# Tuning a nanobody against a Geodermatophilus DUF6318 protein

Target sequence: MGRAARTAAALVVATAALAGCSEAEPASETLPSTSAQAAPTTEALPPLGPADFPMPPEARQKTPAGAVEFTRYYMALGNHIATGPLDPEPLLELSNGCNTCQMVVDSYAADRTAGYMYGPSTYTFAESGPAMIEGDTAAVGFIYAESALTVYRPNGEVVQERSAAATGTLQSGAQLTWDAERVTWLVQILTVG

Starting nanobody: QVQLVESGGGLVQPGGSLRLSCAASGSIFRLSLMGWYRQAPGKQRELVAHISASGSTNYADSVKGRFTISRDNAKNTVYLQMNSLKPEDTAVYYCNELRLKGGSLGRIGNLEVDSWGQGTQVTVSS

Predicted starting complex, target first:
Amino acid sequence: MGRAARTAAALVVATAALAGCSEAEPASETLPSTSAQAAPTTEALPPLGPADFPMPPEARQKTPAGAVEFTRYYMALGNHIATGPLDPEPLLELSNGCNTCQMVVDSYAADRTAGYMYGPSTYTFAESGPAMIEGDTAAVGFIYAESALTVYRPNGEVVQERSAAATGTLQSGAQLTWDAERVTWLVQILTVG
Amino acid sequence: QVQLVESGGGLVQPGGSLRLSCAASGSIFRLSLMGWYRQAPGKQRELVAHISASGSTNYADSVKGRFTISRDNAKNTVYLQMNSLKPEDTAVYYCNELRLKGGSLGRIGNLEVDSWGQGTQVTVSS
């Protein structure tokens, strides 16, 4: 009696493994379906990042996964700025005492003032193991690569001395510090290659 | 592009001071990262100090506390104040823009300079 019923139920519930399977999907709107459980954290926080490239809520968690997602967002933001009006202020705002971040910001600003424009570029980001958190700091390792970057004058002429070949894969790292007021990580040290 | 002229070198006794100047021309100077480099005989050229457009500075360990980099954006000039000079500071000193090829996080490890000028000789001898 109970065996058959339990067997069937268990099998159906074990397809829960299937539900689990659908593992990775994404987005997880995973049914929150249920309701209350997931008041969207983004609604509770003032947004960060440019309006057309906002920081995702996953990056705003003081966890190893959040540190990785913040670092992924930061590198993506650099690419986003490169494909738009070269407004680098968000990179500086999401950093704290980061000399290399400041150097990149200065370079975007110089190219913007010169009227230069960038051609299309792509990048890849892959985490190198779990982030390490200690108190308010995190260490994130990652592999990063960018395609070639071509810089143009407004008239379409290439600026060879500002253009660059593809980077290849680069072992990289970031040291982050947690800003509890804004509920975000900030880049303190960034090393790419 | 940017034209740079170094000056202010000379012969000085150990413990003395010199102030190097780097006069720059070019439309993007005030937004550029500028550096001082040196090359002693038989050695590779090394970065001594750099200063960002916003005034943030960094120094090689061998010169921290003795050298100060500064800039005057109105005059398109970068300075290196060198105090407590030692014989091992003897070198030709160069200034240059540290150029990130494009604004790119992926290239912060590959700063380049376009070309080198004549430099200015600093000799520290007893």

The target is a DUF6318 domain-containing protein from Geodermatophilus, possibly just one domain of it. The site combines helical stretches around target Met75 and Met103 with strands and loops around Glu146 and Val192.

All structures and rankings here are computed, and none has been checked by experiment. Numbering is sequential along each chain and follows no antibody scheme. Each mutant is compared with the parent sequence, meaning the best design so far, and substitutions always refer to the nanobody.

## 1. What does p.Ala53Met/p.Gly106Pro do?

Ala53 sits in CDR2 and Gly106 in CDR3. The starting nanobody has no reliable placement on the target, so neither has known contacts.

Result: The mutant ranks worse and is also unplaced. Proline may restrict the loop, but its effect cannot be separated from methionine's.

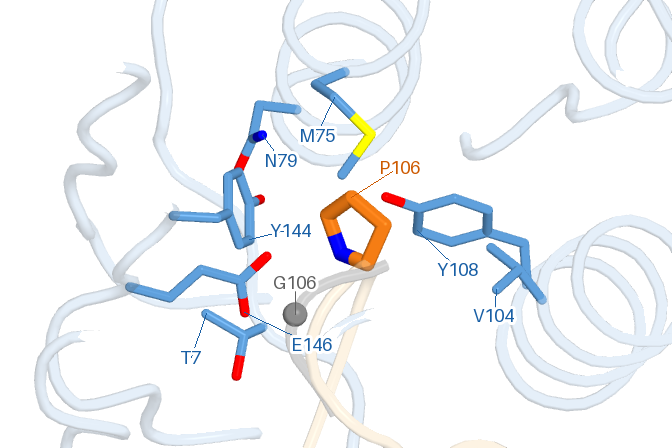
p.Gly106Pro near target Tyr108, Tyr144 and Glu146, with the old side chain gray, the new one orange and target residues blue. Only one of the repeated predictions is pictured each time, with dashes for its possible hydrogen bonds; the description keeps to bonds found in a majority of the models.

## 2. How does p.Gly102Gln/p.Arg107Leu compare?

The still unplaced CDR3 gains a polar side chain and loses a positive charge.

Result: The pair is predicted to be harmful. No dependable complex emerges to explain why.

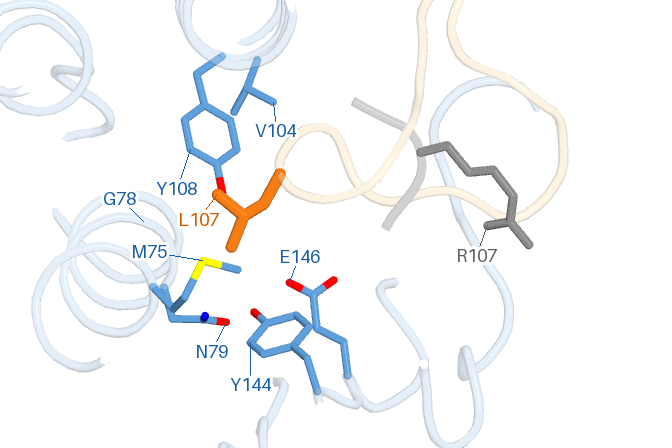
p.Arg107Leu near target Met75, Tyr108 and Glu146, with the old binder laid onto the new pose.

## 3. What happens with p.Leu105Ile?

CDR3's Leu105, with no established partners yet, becomes its beta-branched isomer.

Result: The ranking is about level, and the parent sequence stays. This mutant does find a pose: Ile105 rests against target Tyr74, Met75, Gly78, Val104 and Leu190, and its backbone hydrogen-bonds to Tyr108. That largely hydrophobic patch plausibly suits an aliphatic side chain.

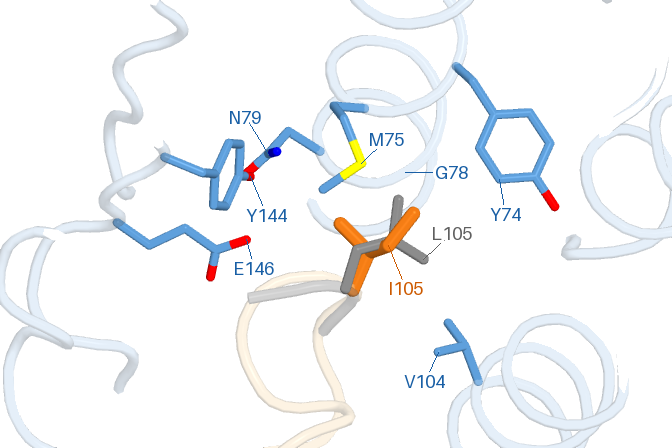
p.Leu105Ile beside target Tyr74, Met75 and Val104.

## 4. What is the effect of p.Gly106Glu?

An acidic side chain replaces Gly106 in the unplaced CDR3.

Result: The mutant ranks lower, and its position remains uncertain. Either bulk or charge could be responsible.

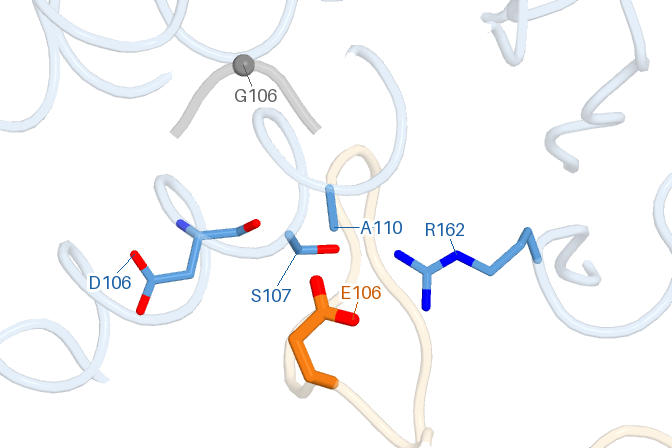
p.Gly106Glu near target Asp106, Ser107 and Arg162, with the old binder laid onto the new pose.

## 5. How does p.Gly106Arg fare?

The same glycine now takes a positive charge.

Result: This mutant is inferior by the score, with no settled pose. Since both charges lose, glycine's small size or flexibility may be what matters.

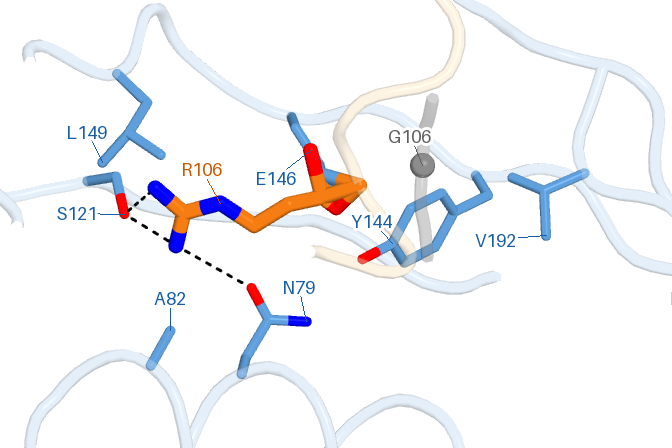
p.Gly106Arg near target Tyr144, Glu146 and Leu149.

## 6. What does p.Asp114Leu change?

Asp114, late in CDR3 and without known partners, goes from acidic to hydrophobic.

Result: The mutant ranks better and becomes the parent sequence, which now has a defined pose. Leu114 makes no lasting contact with the target, so contacts do not explain the gain. An indirect effect on loop shape is possible.

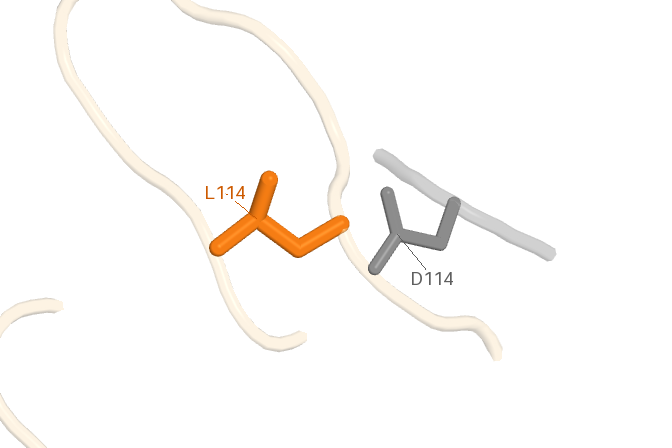
p.Asp114Leu, with the old binder laid onto the new pose and no target residue close enough to draw.

## 7. What happens with p.Ser52Arg?

In CDR2, Ser52 hydrogen-bonds to Asp106 on a target helix.

Result: The substitution is predicted to weaken binding, and the pose becomes unreliable. Arginine could pair with aspartate in principle, but is probably too long for serine's place.

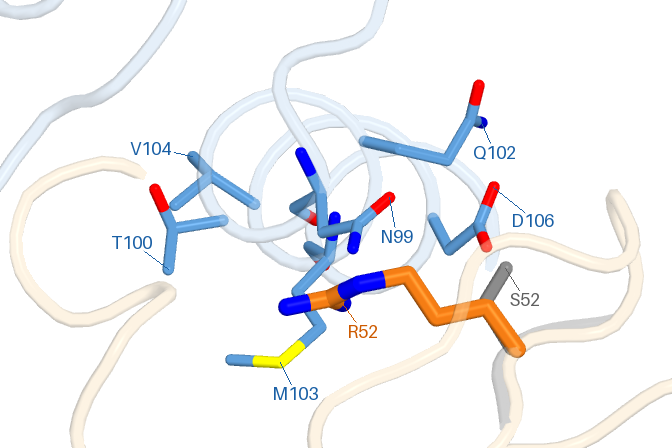
p.Ser52Arg near target Gln102, Met103 and Asp106, with the mutant laid onto the earlier pose.

## 8. How does p.Leu105Thr compare?

The nanobody's Leu105 lies against target Tyr74, Met75, Gly78 and Val104.

Result: Threonine ranks lower and leaves the nanobody without a clear placement. It is beta-branched like the tolerated isoleucine, so its smaller size and polar hydroxyl are the likelier problems on this greasy patch.

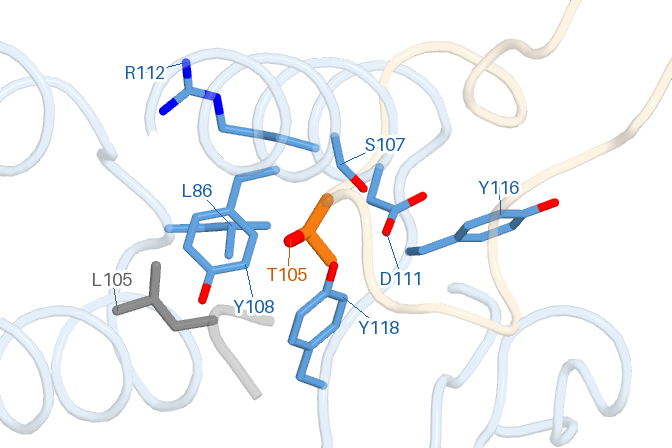
p.Leu105Thr near target Tyr108, Asp111 and Tyr118, with the mutant laid onto the earlier pose.

## 9. What does p.Gly106Arg do alongside Leu114?

In this parent sequence, Gly106 hydrogen-bonds through its backbone to target Glu146.

Result: The mutant ranks far worse and loses its defined pose. A nearby acid is no rescue for arginine, perhaps because the backbone bond needs a close approach that glycine allows.

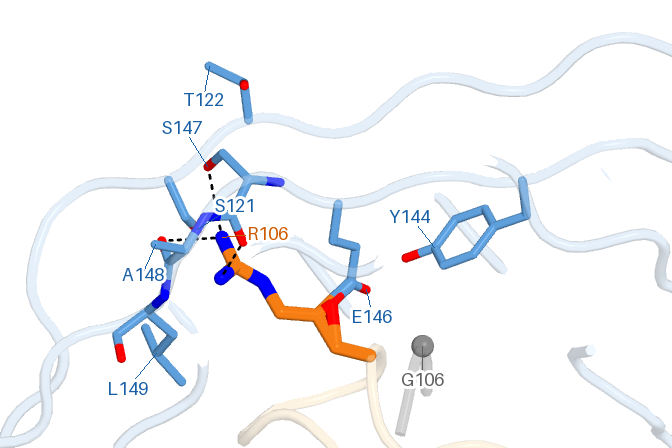
p.Gly106Arg near target Tyr144, Glu146 and Ser147.

## 10. What is the effect of p.Gly103Ile?

CDR3's Gly103 only grazes target Val104, Ser107, Tyr108 and Tyr118.

Result: The mutant is far superior by the score and becomes the parent sequence. Ile103 nestles against target Ser107, Tyr108, Asp111 and Tyr118, with a backbone hydrogen bond to Tyr108. It probably fills space beside the aromatic rings that glycine leaves empty.

CDR2 adjusts too. Ser52 now leans on target Asp106, Ser54 adds a backbone bond to that residue, and Ser56 trades packing for a hydrogen bond with target Asn99. In CDR3, Leu100 leaves target Ser107, and Gly102 loses its backbone bond to target Tyr118.

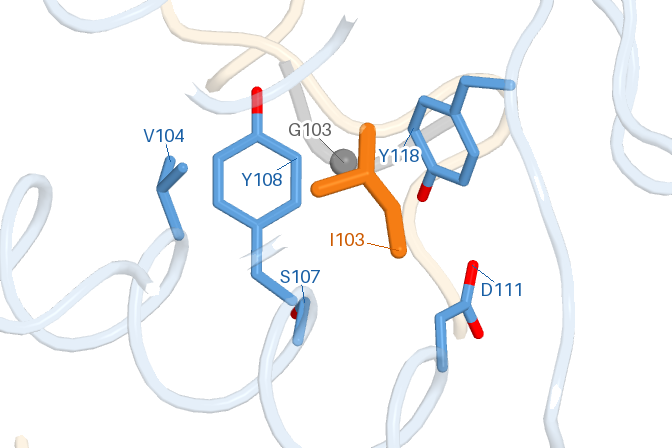
p.Gly103Ile beside target Ser107, Tyr108, Asp111 and Tyr118.

## 11. How does p.Ser56Ala fare?

CDR2's Ser56 hydrogen-bonds to the backbone and side chain of target Asn99 and touches Gln102.

Result: The change is predicted to be harmless, ranking about the same, and the parent sequence stays. Ala56 sits against both target residues without those bonds, suggesting the hydroxyl adds little.

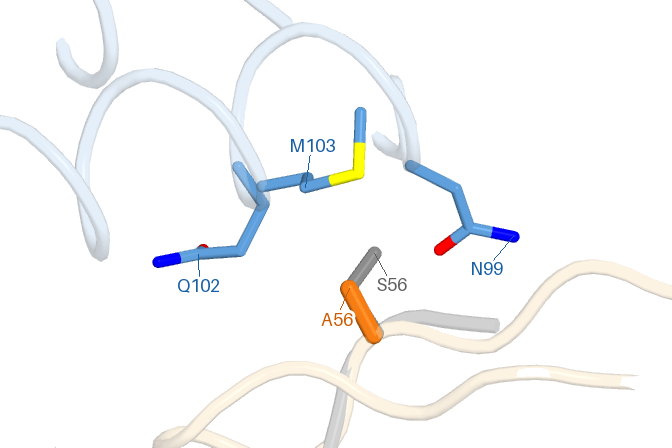
p.Ser56Ala beside target Asn99, Gln102 and Met103.

## 12. What does p.Arg99Leu/p.Ser104Ala change?

In CDR3, Arg99 bonds to the backbone of target Glu161 and lies against Arg162, despite their matching charges. The nanobody's Ser104 hydrogen-bonds to target Glu146.

Result: The mutant ranks far lower, with no trustworthy pose. The lost hydrogen bonds may outweigh any relief from repulsion, though neither substitution is tested alone.

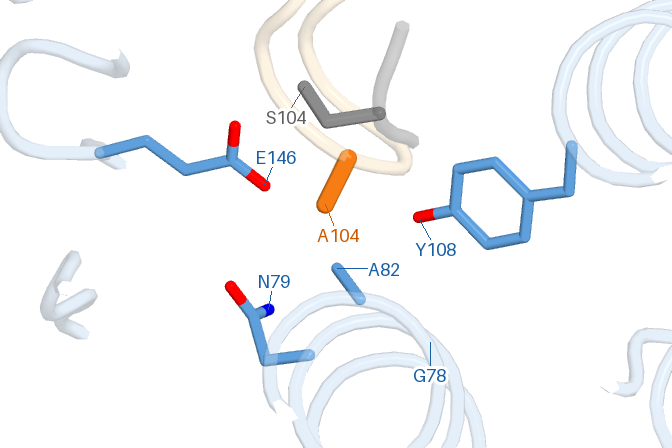
p.Ser104Ala near target Asn79, Tyr108 and Glu146.

## 13. What happens with p.Ser54His/p.Gly106Arg?

CDR2's Ser54 hydrogen-bonds to target Gln102 and Asp106, while CDR3's Gly106 makes its backbone bond to target Glu146.

Result: The pair is predicted to weaken binding greatly, and the placement becomes uncertain. Arg106 is costly alone and could account for this, leaving histidine's effect unknown.

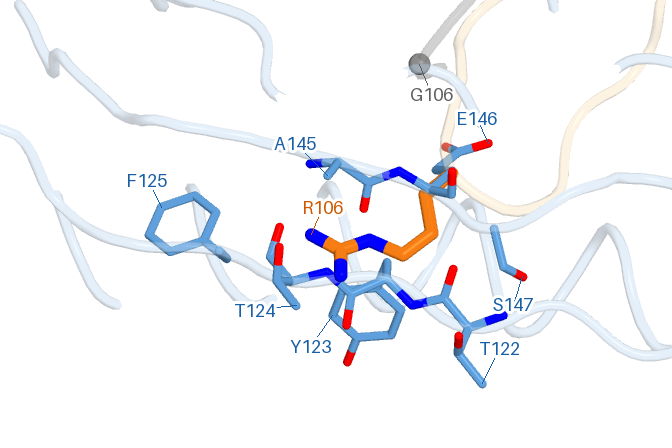
p.Gly106Arg near target Ala145, Glu146 and Ser147, with the mutant laid onto the earlier pose.

## 14. How does p.Thr57Ser/p.Arg107Leu compare?

CDR2's Thr57 bonds through its backbone to target Asn99. CDR3's Arg107 forms a salt bridge with target Glu146, bonds to the backbones of Ser147 and Ala165, and touches Ala164 and Thr167.

Result: The mutant is far inferior by the score and cannot be reliably placed. Leucine cannot reproduce arginine's polar network, making it the likelier cause, but it is never tested alone.

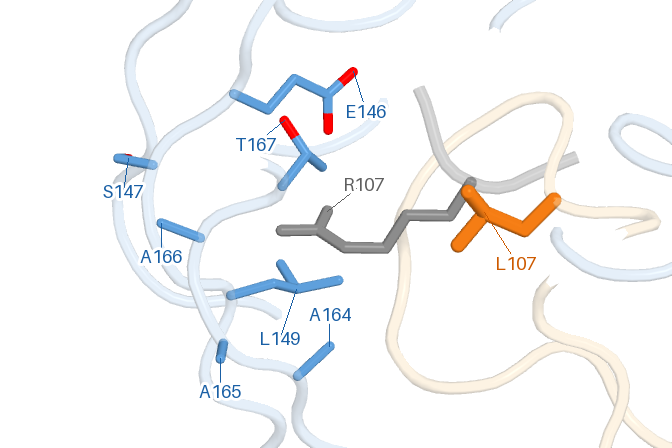
p.Arg107Leu near target Glu146, Ser147 and Ala165, with the mutant laid onto the earlier pose.

## 15. What does p.Ser56Ala/p.Gly109Arg do?

CDR2's Ser56 bonds to target Asn99 and touches Gln102. CDR3's Gly109 has no consistent partner.

Result: The pair is predicted to be helpful, and both substitutions enter the parent sequence. Ala56 rests on target Asn99 and Gln102, and Arg109 reaches target Gly193, although the nanobody's Ile108 loses contact with target Leu190. Because Ala56 alone is neutral, the gain probably comes from arginine extending the interface.

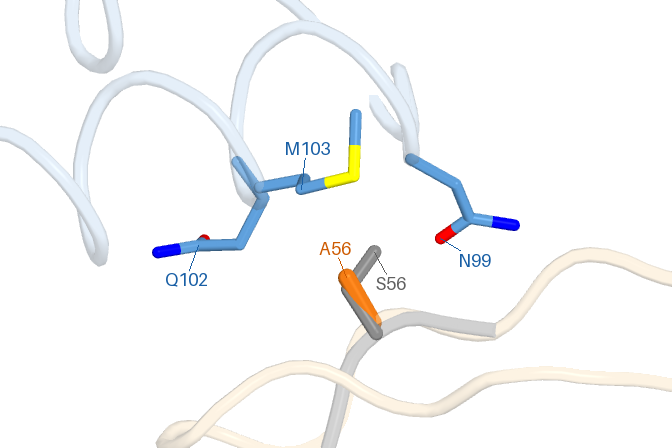
p.Ser56Ala beside target Asn99, Gln102 and Met103.

## 16. How does p.Ala53Lys/p.Arg109Gln fare?

CDR2's Ala53 touches target Asp106 and bonds to it through the backbone. CDR3's Arg109 lies against target Gly193.

Result: The mutant ranks worse. Lys53 merely brushes target Asp106, and Gln109 just skims target Val192. The nanobody's Ser52 and Ile108 also lose touch with target Met103 and Thr191, respectively. Both ends of the interface seem to loosen, so either substitution could contribute.

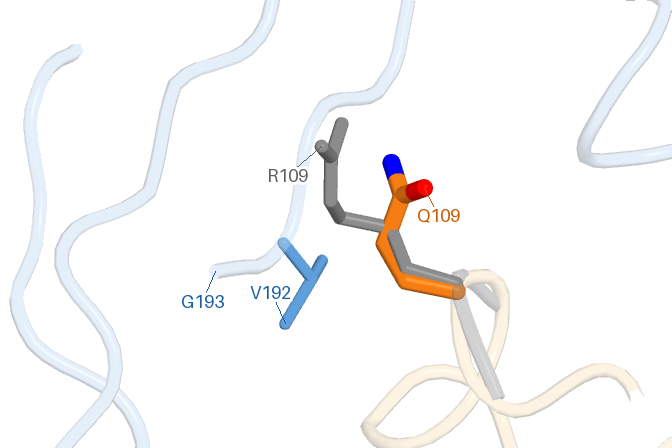
p.Arg109Gln near target Val192 and Gly193.

## 17. What is the effect of p.Leu105Phe/p.Ile108Val?

In CDR3, Leu105 occupies the patch around target Met75, while Ile108 contacts target Thr100, Thr191 and Val192.

Result: This mutant ranks far lower. Phe105 keeps leucine's partners and adds target Leu91 and Leu190. Val108 touches target Thr100 and Met103 but leaves the strand, and Arg109 gains a bond to the backbone of target Gly193. The ring may displace the loop, or valine may be too short.

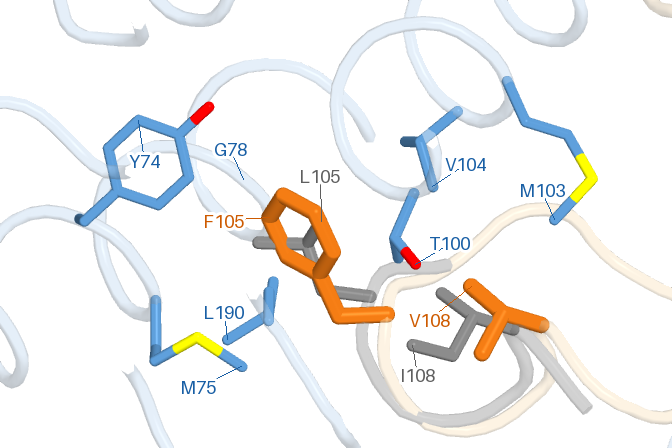
p.Leu105Phe/p.Ile108Val among target Tyr74, Met75, Thr100, Met103 and Leu190.

## 18. What happens with p.Ala53Ser/p.Leu105Phe?

CDR2's Ala53 touches and backbone-bonds to target Asp106. CDR3's Leu105 meets target Tyr74, Met75, Gly78 and Val104.

Result: The pair is predicted to be very harmful. Phe105 again adds target Leu91 and Leu190, while Ser53 hardly reaches target Asp106. The nanobody's His50 gains contact with target Met103, but Leu33 and Ser52 lose it, and Ile108 leaves target Thr191. With Ile108 pulled from Thr191 or shortened in both phenylalanine mutants, an oversized ring is a plausible shared cause, though it is never isolated.

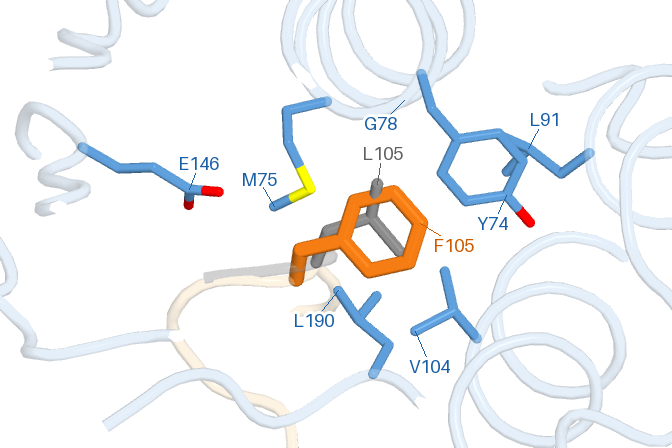
p.Leu105Phe among target Tyr74, Met75, Leu91 and Leu190.

## The best design

Mutant 15 is the best overall, carrying p.Ser56Ala/p.Gly103Ile/p.Gly109Arg/p.Asp114Leu. It ranks far better than the start and has a confidently predicted interface.

Final nanobody: QVQLVESGGGLVQPGGSLRLSCAASGSIFRLSLMGWYRQAPGKQRELVAHISASGATNYADSVKGRFTISRDNAKNTVYLQMNSLKPEDTAVYYCNELRLKGISLGRIRNLEVLSWGQGTQVTVSS

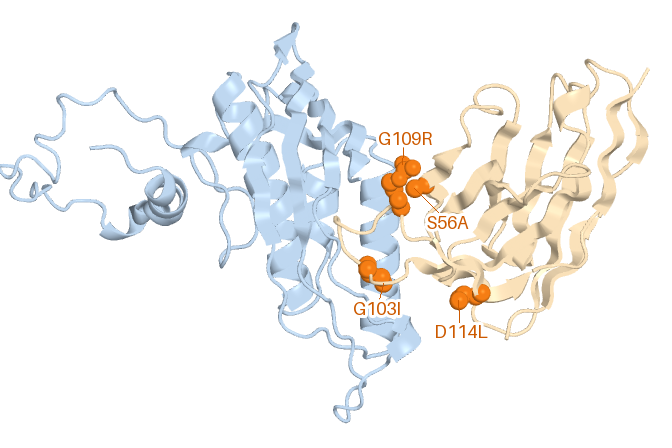
The whole final complex, with the target pale blue, the binder pale orange and side chains that differ from the start as orange spheres.

## What this target wants

The predictions favor a CDR3 that combines aliphatic packing with polar bonds. Ile103 fits beside target Tyr108 and Tyr118, a leucine-sized residue at 105 covers the Met75 patch, and Ile108 meets target Thr191 and Val192. Between them, Ser104, the Gly106 backbone and Arg107 converge on target Glu146. Arg109 appears to extend the interface, and Leu114 helps without steady contact.

In CDR2, the predictions favor small residues. Ser52, Ala53 and Ser54 gather around target Asp106, Thr57 offers its backbone to target Asn99, and position 56 accepts serine or alanine. The nanobody's Leu33, Ser52 and Leu100 cover target Met103.

They disfavor replacing the nanobody's Gly106 or introducing arginine at 52 or threonine at 105. Paired substitutions also argue, less directly, against phenylalanine at 105 and against stripping the polar groups from Arg99, Ser104 or Arg107. A nearby opposite charge or a wider reach is not enough: the favored side chains fit while leaving the neighboring bonds around target Asp106 and Glu146 intact.